Researcher: The target is a multi-ubiquitin domain-containing protein from Hyphomicrobiales, possibly just one domain of it.

Target sequence: MSRSSLPPVAALLDRGKTMAEKHESKLIINKKEYEWPQRVITGTEIKVLANSPADWVVNEIVPGPGGDPEISNDQKVDLDQQSEPKGIKRFTTRKATTSPGAA

Starting antibody Fv, numbered sequentially along its heavy (H:) and light (L:) chains: VH: EVQLVESGGGLVQPGGSLRLSCAASGFSIRYKILHWVRQAPGKGLEWVASIEVSVGDTSYADSVKGRFTISADTSKNTAYLQMNSLRAEDTAVYYCARLVISIGNLRLQRTYWGQGTLVTVSS VL: DIQMTQSPSSLSASVGDRVTITCRASQSISNWLAWYQQKPGKAPKLLIYSATTLQSGVPSRFSGSRSGTDFTLTISSLQPEDFATYYCQQDFSDPWTFGQGTKVEIK

This is the structural model for those sequences.
């Protein structure tokens, strides 16, 4: 098995346990709506939330011709920072291309 | 309270047109993804179309491509399914649906279905 | 498109029986499988999502499991309110696809 482990959903829930400051951000991953209990999400957390394998690639869908940037596992994304045009942040996860037979 | 209410179903002849509405309440459809799913009498469920409202990104089942158009009007908080060139096999109850996945104390999926609206395509 | 092959198409059972319904995906869908219950004249009701997670308010006699592309819904002790039609659905990708349904009838 070449796929590394992702943290369990319970670890994500622990990040939401601070009840004095409730926060709920919204995002779209793979054309599904998600609510996230914190302002910030990482590439790893996007994959856990979407039930994607750890070795998959996360991209943020951005407007314009420049392509959709990759979000690395440790990269922090601020879900309250508006994307252009103003709106919700949108992501994809997909199987990484691997040699010799990606898929 | 979150609700989806379909309307606009009825009897129509083959080749005719009909527009269904999915009126949402308890939330804004802006930035949301709405789906249409249909069920022919005595048959199973078939996904028809979806729209990501804020960007207008749409998807269609092969069985309806070119004949049906999904759209949304955020000022009326309503999604639409324009059905053209209707065929007998389009006869079904049409449901509007939304799902959202939330992480809080527990991982939850909330799925909302309307009551459905019946479309009958018959000569 | 991802095809969902559900079996059996119908079954007869008595109150208290253990009921097992299976669904096979034509390709990997990870854990993106839902089970719905539908009674006549009603919209589908979500029972299980992400293959194994019980929806809030659904009795614990319902459970889901996954082995690769094979998915199972189990009702450990059938109750009178459980006589209905059950559907699996993949929501891994558009188009969503459903199994053809399993009608659970009183014996």
């Amino acid at each position: 098995m070449s796929r590394s482990s992702l943290p369990p959903v319970a670890a994500l829930l622990d990040r939401g346990k601070t009840m004095a400051e409730k926060h709920e951000s919204k995002l779209i991953i793979n054309k599904k709506e998600y609510e996230w209990p914190q302002r910030v999400i990482t590439g790893t957390e996007i994959k856990v939330l979407a039930n994607s394998p750890a070795d998959w690639v996360v991209n943020e869908i951005v407007p314009g011709p420049g392509g959709d940037p990759e979000i690395s596992n440790d990269q922090k994304v601020d879900l309250d920072q508006q994307s252009e045009p103003k709106g919700i942040k949108r992501f994809t996860t997909r199987k990484a291309t691997t040699s010799p037979g990606a898929a | 309270e979150v609700q989806l209410v379909e309307s606009g179903g009825g009897l129509v002849q083959p080749g005719g047109s009909l527009r269904l509405s999915c009126a949402a309440s308890g939330f804004s459809i802006r930035y949301k993804i709405l789906h249409w799913v249909r069920q022919a009498p005595g048959k199973g469920l078939e996904w028809v179309a979806s729209i990501e409202v804020s960007v207008g990104d749409t998807s269609y089942a092969d069985s309806v491509k070119g004949r049906f158009t999904i759209s949304a009007d955020t000022s009326k908080n309503t999604a639409y399914l324009q059905m053209n060139s209707l065929r007998a096999e389009d006869t079904a109850v049409y449901y509007c649906a939304r799902l959202v996945i939330s992480i809080g104390n527990l991982r939850l999926q909330r799925t909302y279905w309307g009551q459905g609206t019946l479309v009958t395509v018959s000569s | 498109d991802i095809q969902m092959t559900q079996s059996p198409s119908s079954l007869s059972a008595s109150v208290g029986d253990r009921v097992t319904i299976t669904c096979r995906a034509s390709q990997s869908i990870s854990n993106w499988l839902a089970w719905y219950q539908q009674k006549p004249g009603k919209a589908p009701k979500l029972l299980i999502y992400s293959a194994t997670t019980l929806q809030s308010g659904v009795p614990s006699r319902f459970s889901g499991s996954r082995s690769g592309t094979d998915f199972t819904l189990t009702i450990s002790s059938l109750q009178p309110e459980d006589f209905a039609t059950y559907y699996c659905q993949q929501d891994f990708s558009d188009p969503w696809t459903f199994g053809q349904g399993t009608k659970v009838e009183i014996k």

Modeller: Every structure and effect on binding here is a computational prediction, not a measurement.

Researcher: What does L:S30F do in CDR-L1?

Modeller: It is predicted to leave binding about the same. The serine hydrogen-bonds to the backbone of target Asn51, whereas phenylalanine rests against target Pro53 and Trp56. The exchange seems roughly even, and the starting design remains the running best.

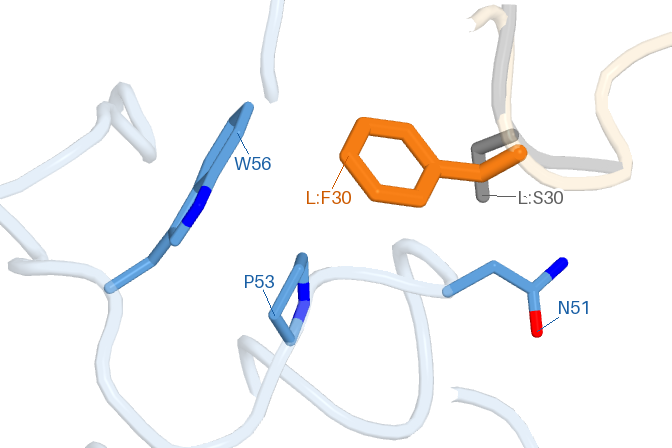
L:S30F beside target Asn51, Pro53 and Trp56, with the old side chain gray, the new one orange and target residues blue. Only one of the repeated predictions is pictured each time, with dashes for its possible hydrogen bonds; the description keeps to bonds found in a majority of the models.

Researcher: And H:I103V, in CDR-H3?

Modeller: That is expected to help, and it becomes the running best. Valine keeps the backbone hydrogen bond to target Glu35 and the contacts with target Trp36 and Leu49, but gives up Leu13 and Pro37. Elsewhere, H:Tyr31 gains a hydrogen bond to the backbone of target Lys86, which may contribute.

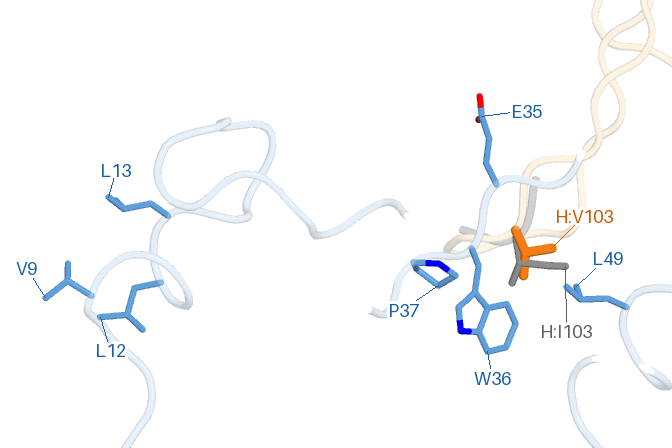
H:I103V among target residues including Leu13, Glu35, Trp36, Pro37 and Leu49.

Researcher: What about H:V103F at the same position?

Modeller: Little change in affinity is expected, so valine stays. Phenylalanine preserves valine's contacts and adds target Val48, while H:Tyr31 loses its bond to Lys86. A large ring fits, so size alone cannot explain valine's advantage over isoleucine.

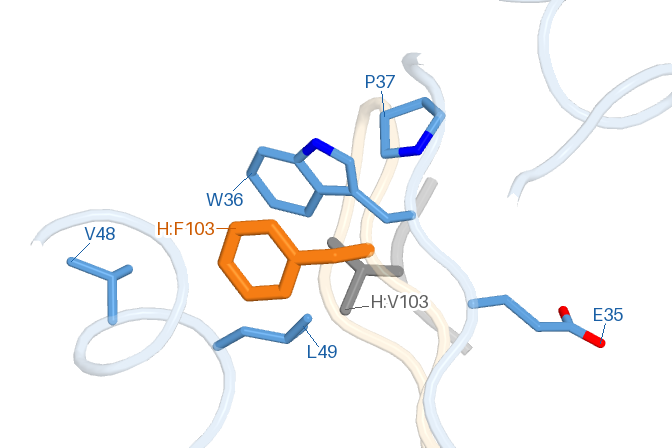
H:V103F with target Glu35, Trp36, Pro37, Val48 and Leu49.

Researcher: How does H:R107I fare, further along that loop?

Modeller: It is predicted to improve binding and is carried forward. Arginine's hydrogen bond to the backbone of target Leu49 gives way to nonpolar contacts with target Val9 and Leu13, although H:Val103 loses touch with Leu49. This greasy patch probably suits a hydrocarbon better than a charge.

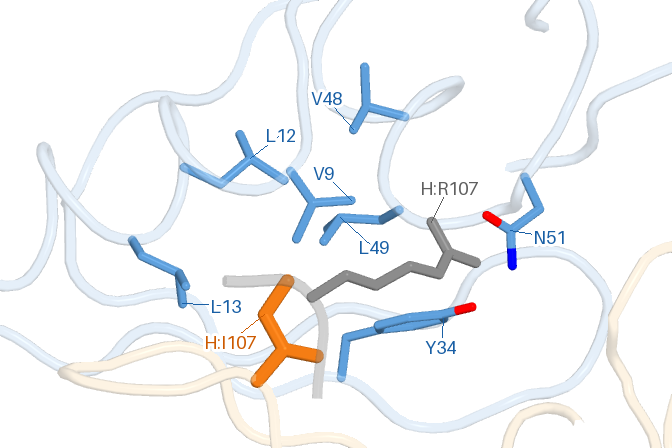
H:R107I near target Val9, Leu13, Leu49 and Asn51.

Researcher: What happens with H:N105L?

Modeller: Predicted binding holds about level, and the mutation is dropped. Asparagine grazes target Leu13 and Lys17, and leucine only grazes Ala10 and Leu13. H:Val103 picks up target Leu13 and Leu49 as H:Ile107 loses Leu13, so the packing seems mostly redistributed.

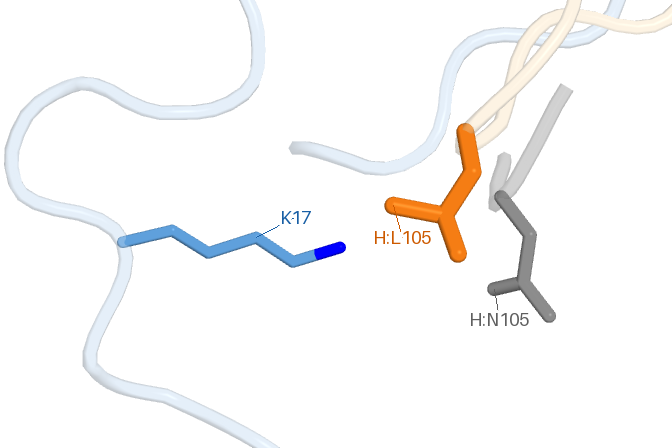
H:N105L near target Lys17.

Researcher: And H:Y31P, over in CDR-H1?

Modeller: This mutant is expected to be a weaker binder, so tyrosine stays. The tyrosine lies against target Gly87 and Ile88, while proline reaches only Ile88. H:Glu52 also loses its packing against target Ile28 and Arg90. Proline's shorter reach or constrained backbone may unsettle this side of the interface.

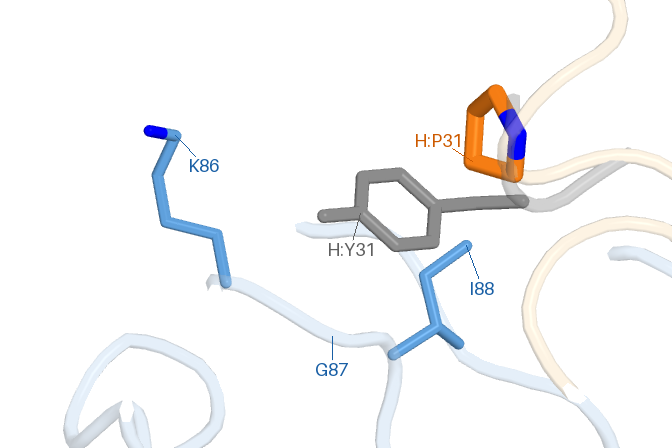
H:Y31P beside target Lys86, Gly87 and Ile88.

Researcher: What does H:I33R do in the same loop?

Modeller: It is predicted to impair binding severely and is discarded. Isoleucine nestles among target Ile28, Lys31, Lys32 and Glu33, with a backbone hydrogen bond to Glu33. With arginine, the complex cannot be placed reliably, so its contacts are unknown. A long, charged side chain may be hard to bury here.

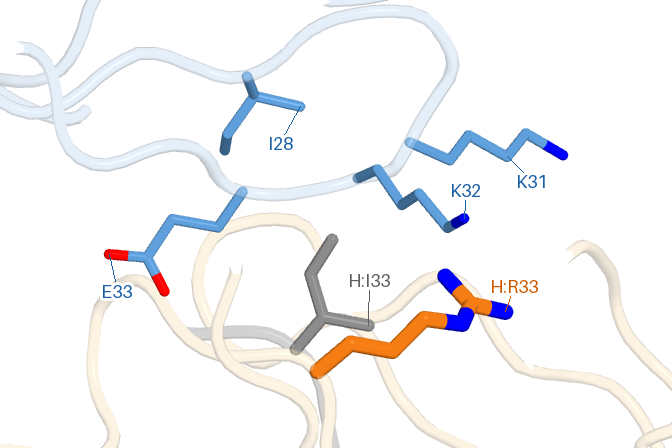
H:I33R with target Ile28, Lys31, Lys32 and Glu33.

Researcher: Back in CDR-H3, what about H:L108I?

Modeller: It is expected to enhance affinity and joins the running best. Neither side chain makes lasting contact with the target. Elsewhere, L:Ser30 regains its hydrogen bond to the backbone of target Asn51, and L:Asp94 forms a salt bridge with target Lys31. H:Leu99 and H:Ile101 lose packing against target Lys32, and H:Ile107 against Leu13. The effect is probably indirect, perhaps through loop shape.

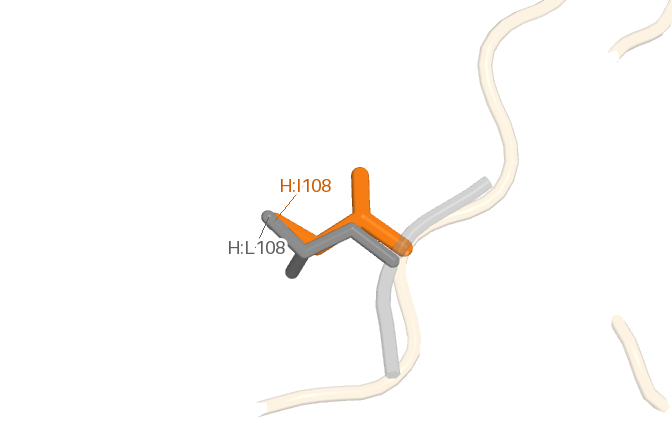
H:L108I, with no target residue close enough to be drawn.

Researcher: How does L:F92Y fare in CDR-L3?

Modeller: No real change in binding is predicted, so phenylalanine stays. Both rings merely brush target Lys32 and Trp56, and the added hydroxyl finds no evident partner.

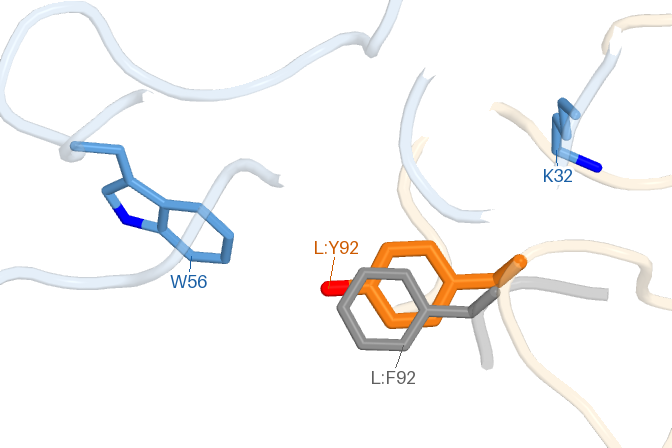
L:F92Y near target Lys32 and Trp56.

Researcher: And H:G104K, in CDR-H3?

Modeller: That is expected to hurt, and glycine is kept. Glycine skims target Leu13 and Pro37, while lysine skims Leu13, Lys17 and Glu24. Such faint contacts explain little, though the loop may need glycine's freedom to turn.

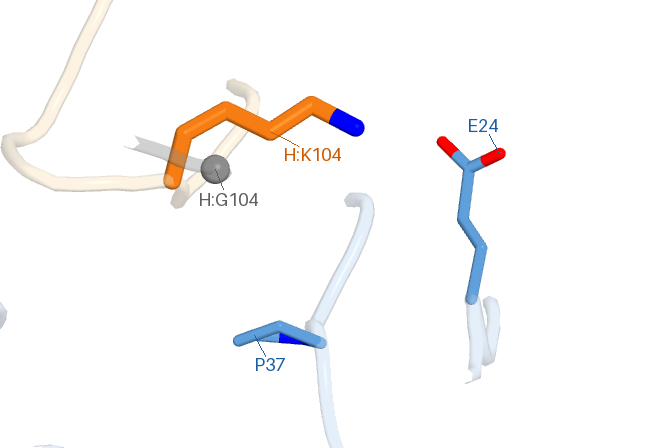
H:G104K near target Glu24 and Pro37.

Researcher: What comes of H:L106T?

Modeller: Affinity is expected to be much the same, and the running best stands. Leucine has no consistent target contact and threonine just brushes target Leu13, so this side chain appears peripheral.

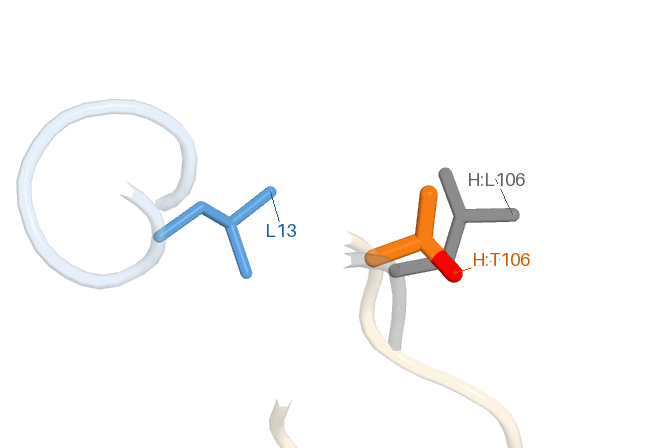
H:L106T near target Leu13.

Researcher: What about H:I33E, with the opposite charge to the earlier arginine?

Modeller: It is predicted to diminish binding sharply, so isoleucine stays. Again no trustworthy arrangement of the complex emerges. Since both charges fare badly, the likely need is nonpolar packing against target Ile28 and the stretch from Lys31 to Glu33, despite the charged residues there.

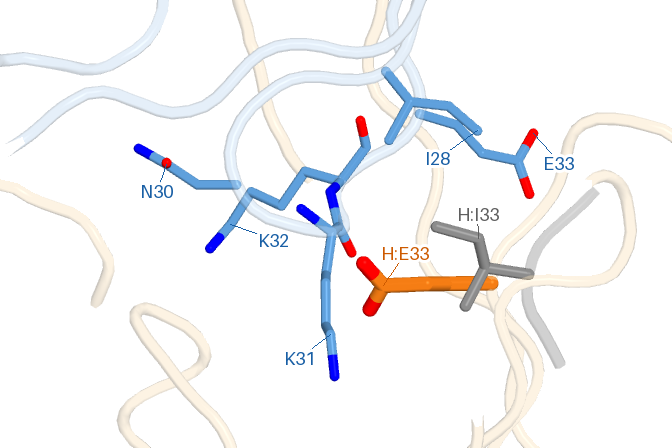
H:I33E, laid onto the earlier design's pose, with target Ile28, Asn30, Lys31, Lys32 and Glu33.

Researcher: And H:I101K, in CDR-H3?

Modeller: This mutant is expected to be a far weaker binder and is set aside. Lysine retains isoleucine's backbone hydrogen bonds to target Glu33 and Glu35 and its contact with Tyr34. L:Trp32 gains contact with Tyr34, while L:Asp94 loses its salt bridge to target Lys31. These shifts hardly explain so large a drop, but burying a positive charge near target Lys32 might.

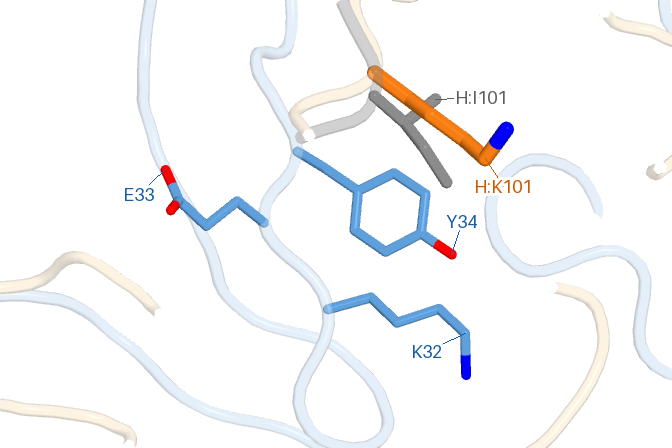
H:I101K beside target Lys32, Glu33 and Tyr34.

Researcher: What does H:L99G do?

Modeller: It is predicted to impair binding greatly, so leucine remains. Either residue has only a glancing contact with target Glu33, which does not account for the result. Leucine may brace the base of CDR-H3, where glycine would leave a cavity and a looser backbone.

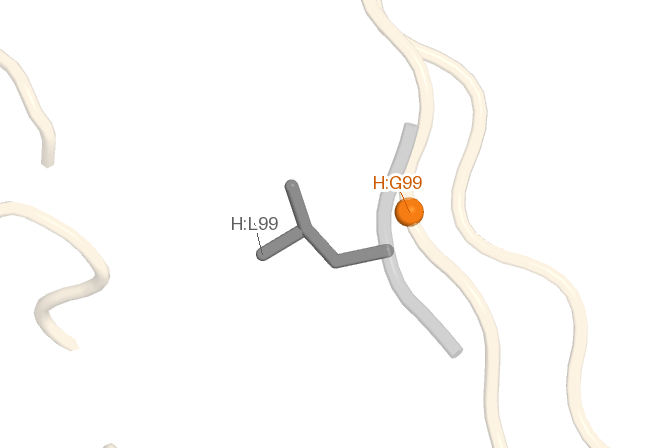
H:L99G, with no target residue near enough to be drawn.

Researcher: How about H:S102I?

Modeller: It is predicted to boost binding, giving a new running best. Serine hydrogen-bonds to target Glu35, whereas isoleucine lies against that residue. Its branched side chain favors an extended backbone, which may steady the pairing of its neighbors with the target strand.

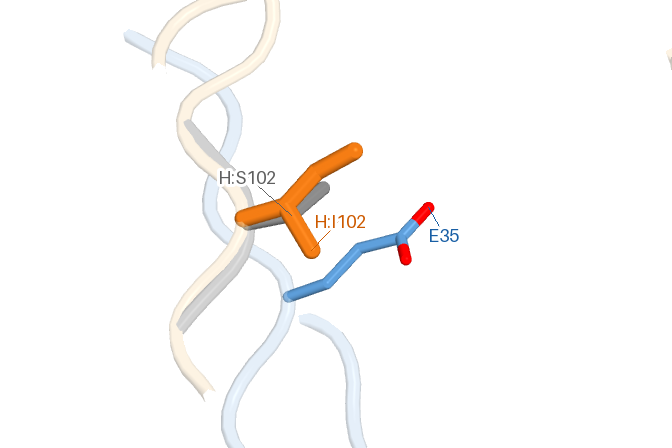
H:S102I beside target Glu35.

Researcher: And L:F92Y on this background?

Modeller: Predicted binding is again essentially unchanged, and the mutation is left out. Phenylalanine grazes target Lys32, and tyrosine adds only a faint touch on Trp56.

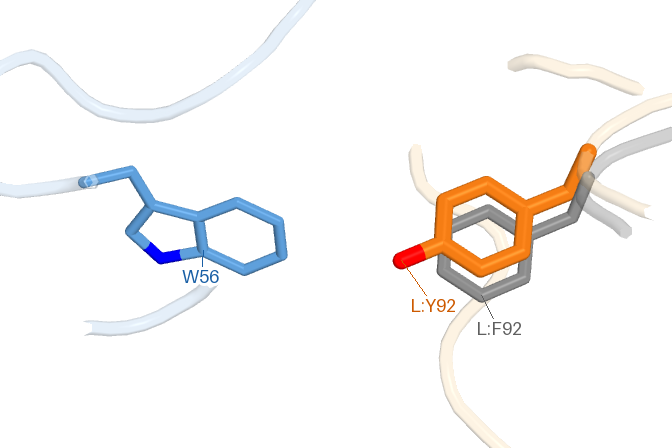
L:F92Y near target Trp56.

Researcher: Which design is best overall?

Modeller: The one carrying H:S102I/I103V/R107I/L108I, all in CDR-H3. It is expected to be a far stronger binder than the starting design, and its interface is modelled with confidence.

Final sequence: VH: EVQLVESGGGLVQPGGSLRLSCAASGFSIRYKILHWVRQAPGKGLEWVASIEVSVGDTSYADSVKGRFTISADTSKNTAYLQMNSLRAEDTAVYYCARLVIIVGNLIIQRTYWGQGTLVTVSS VL: DIQMTQSPSSLSASVGDRVTITCRASQSISNWLAWYQQKPGKAPKLLIYSATTLQSGVPSRFSGSRSGTDFTLTISSLQPEDFATYYCQQDFSDPWTFGQGTKVEIK

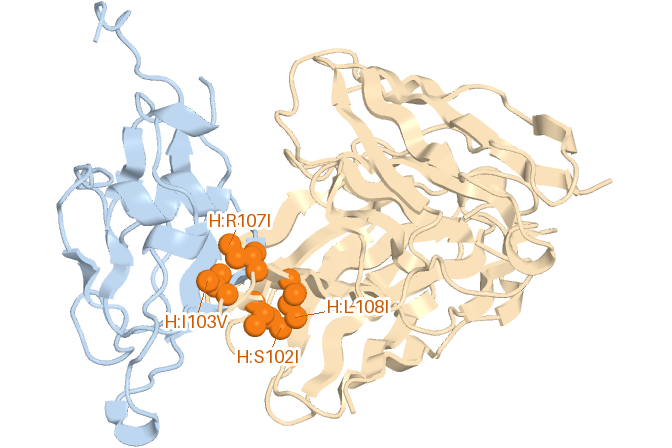
The whole final complex, with the target pale blue, the binder pale orange and side chains that differ from the start as orange spheres.

Researcher: What does this target want from a binder?

Modeller: The predictions favor a CDR-H3 that pairs with the target's strand, with backbone hydrogen bonds from H:Ile101 and H:Val103 to target Glu33 and Glu35. They favor nonpolar side chains around that pairing: H:Ile33 against target Ile28, H:Ile101 against Tyr34, H:Ile102 against Glu35, valine or phenylalanine at H:103 against Trp36 and Leu49, and H:Ile107 against Val9. H:Tyr31 covers target Ile88, and L:Trp32 lies against target Lys32, Ala50 and Asn51.

Salt bridges complete the modelled interface, linking H:Arg98 to target Glu33, H:Glu52 and H:Asp57 to Arg90, and L:Asp91 to Lys32, though no mutant tests them directly. H:Leu99, H:Gly104 and H:Ile108 are also favored despite little or no target contact, probably for shaping the loop. The substitutions tried at H:105, H:106, L:30 and L:92 make little difference. Above all, the predictions argue against a charge at H:33, lysine at H:101 and glycine at H:99, and less strongly against proline at H:31 and lysine at H:104.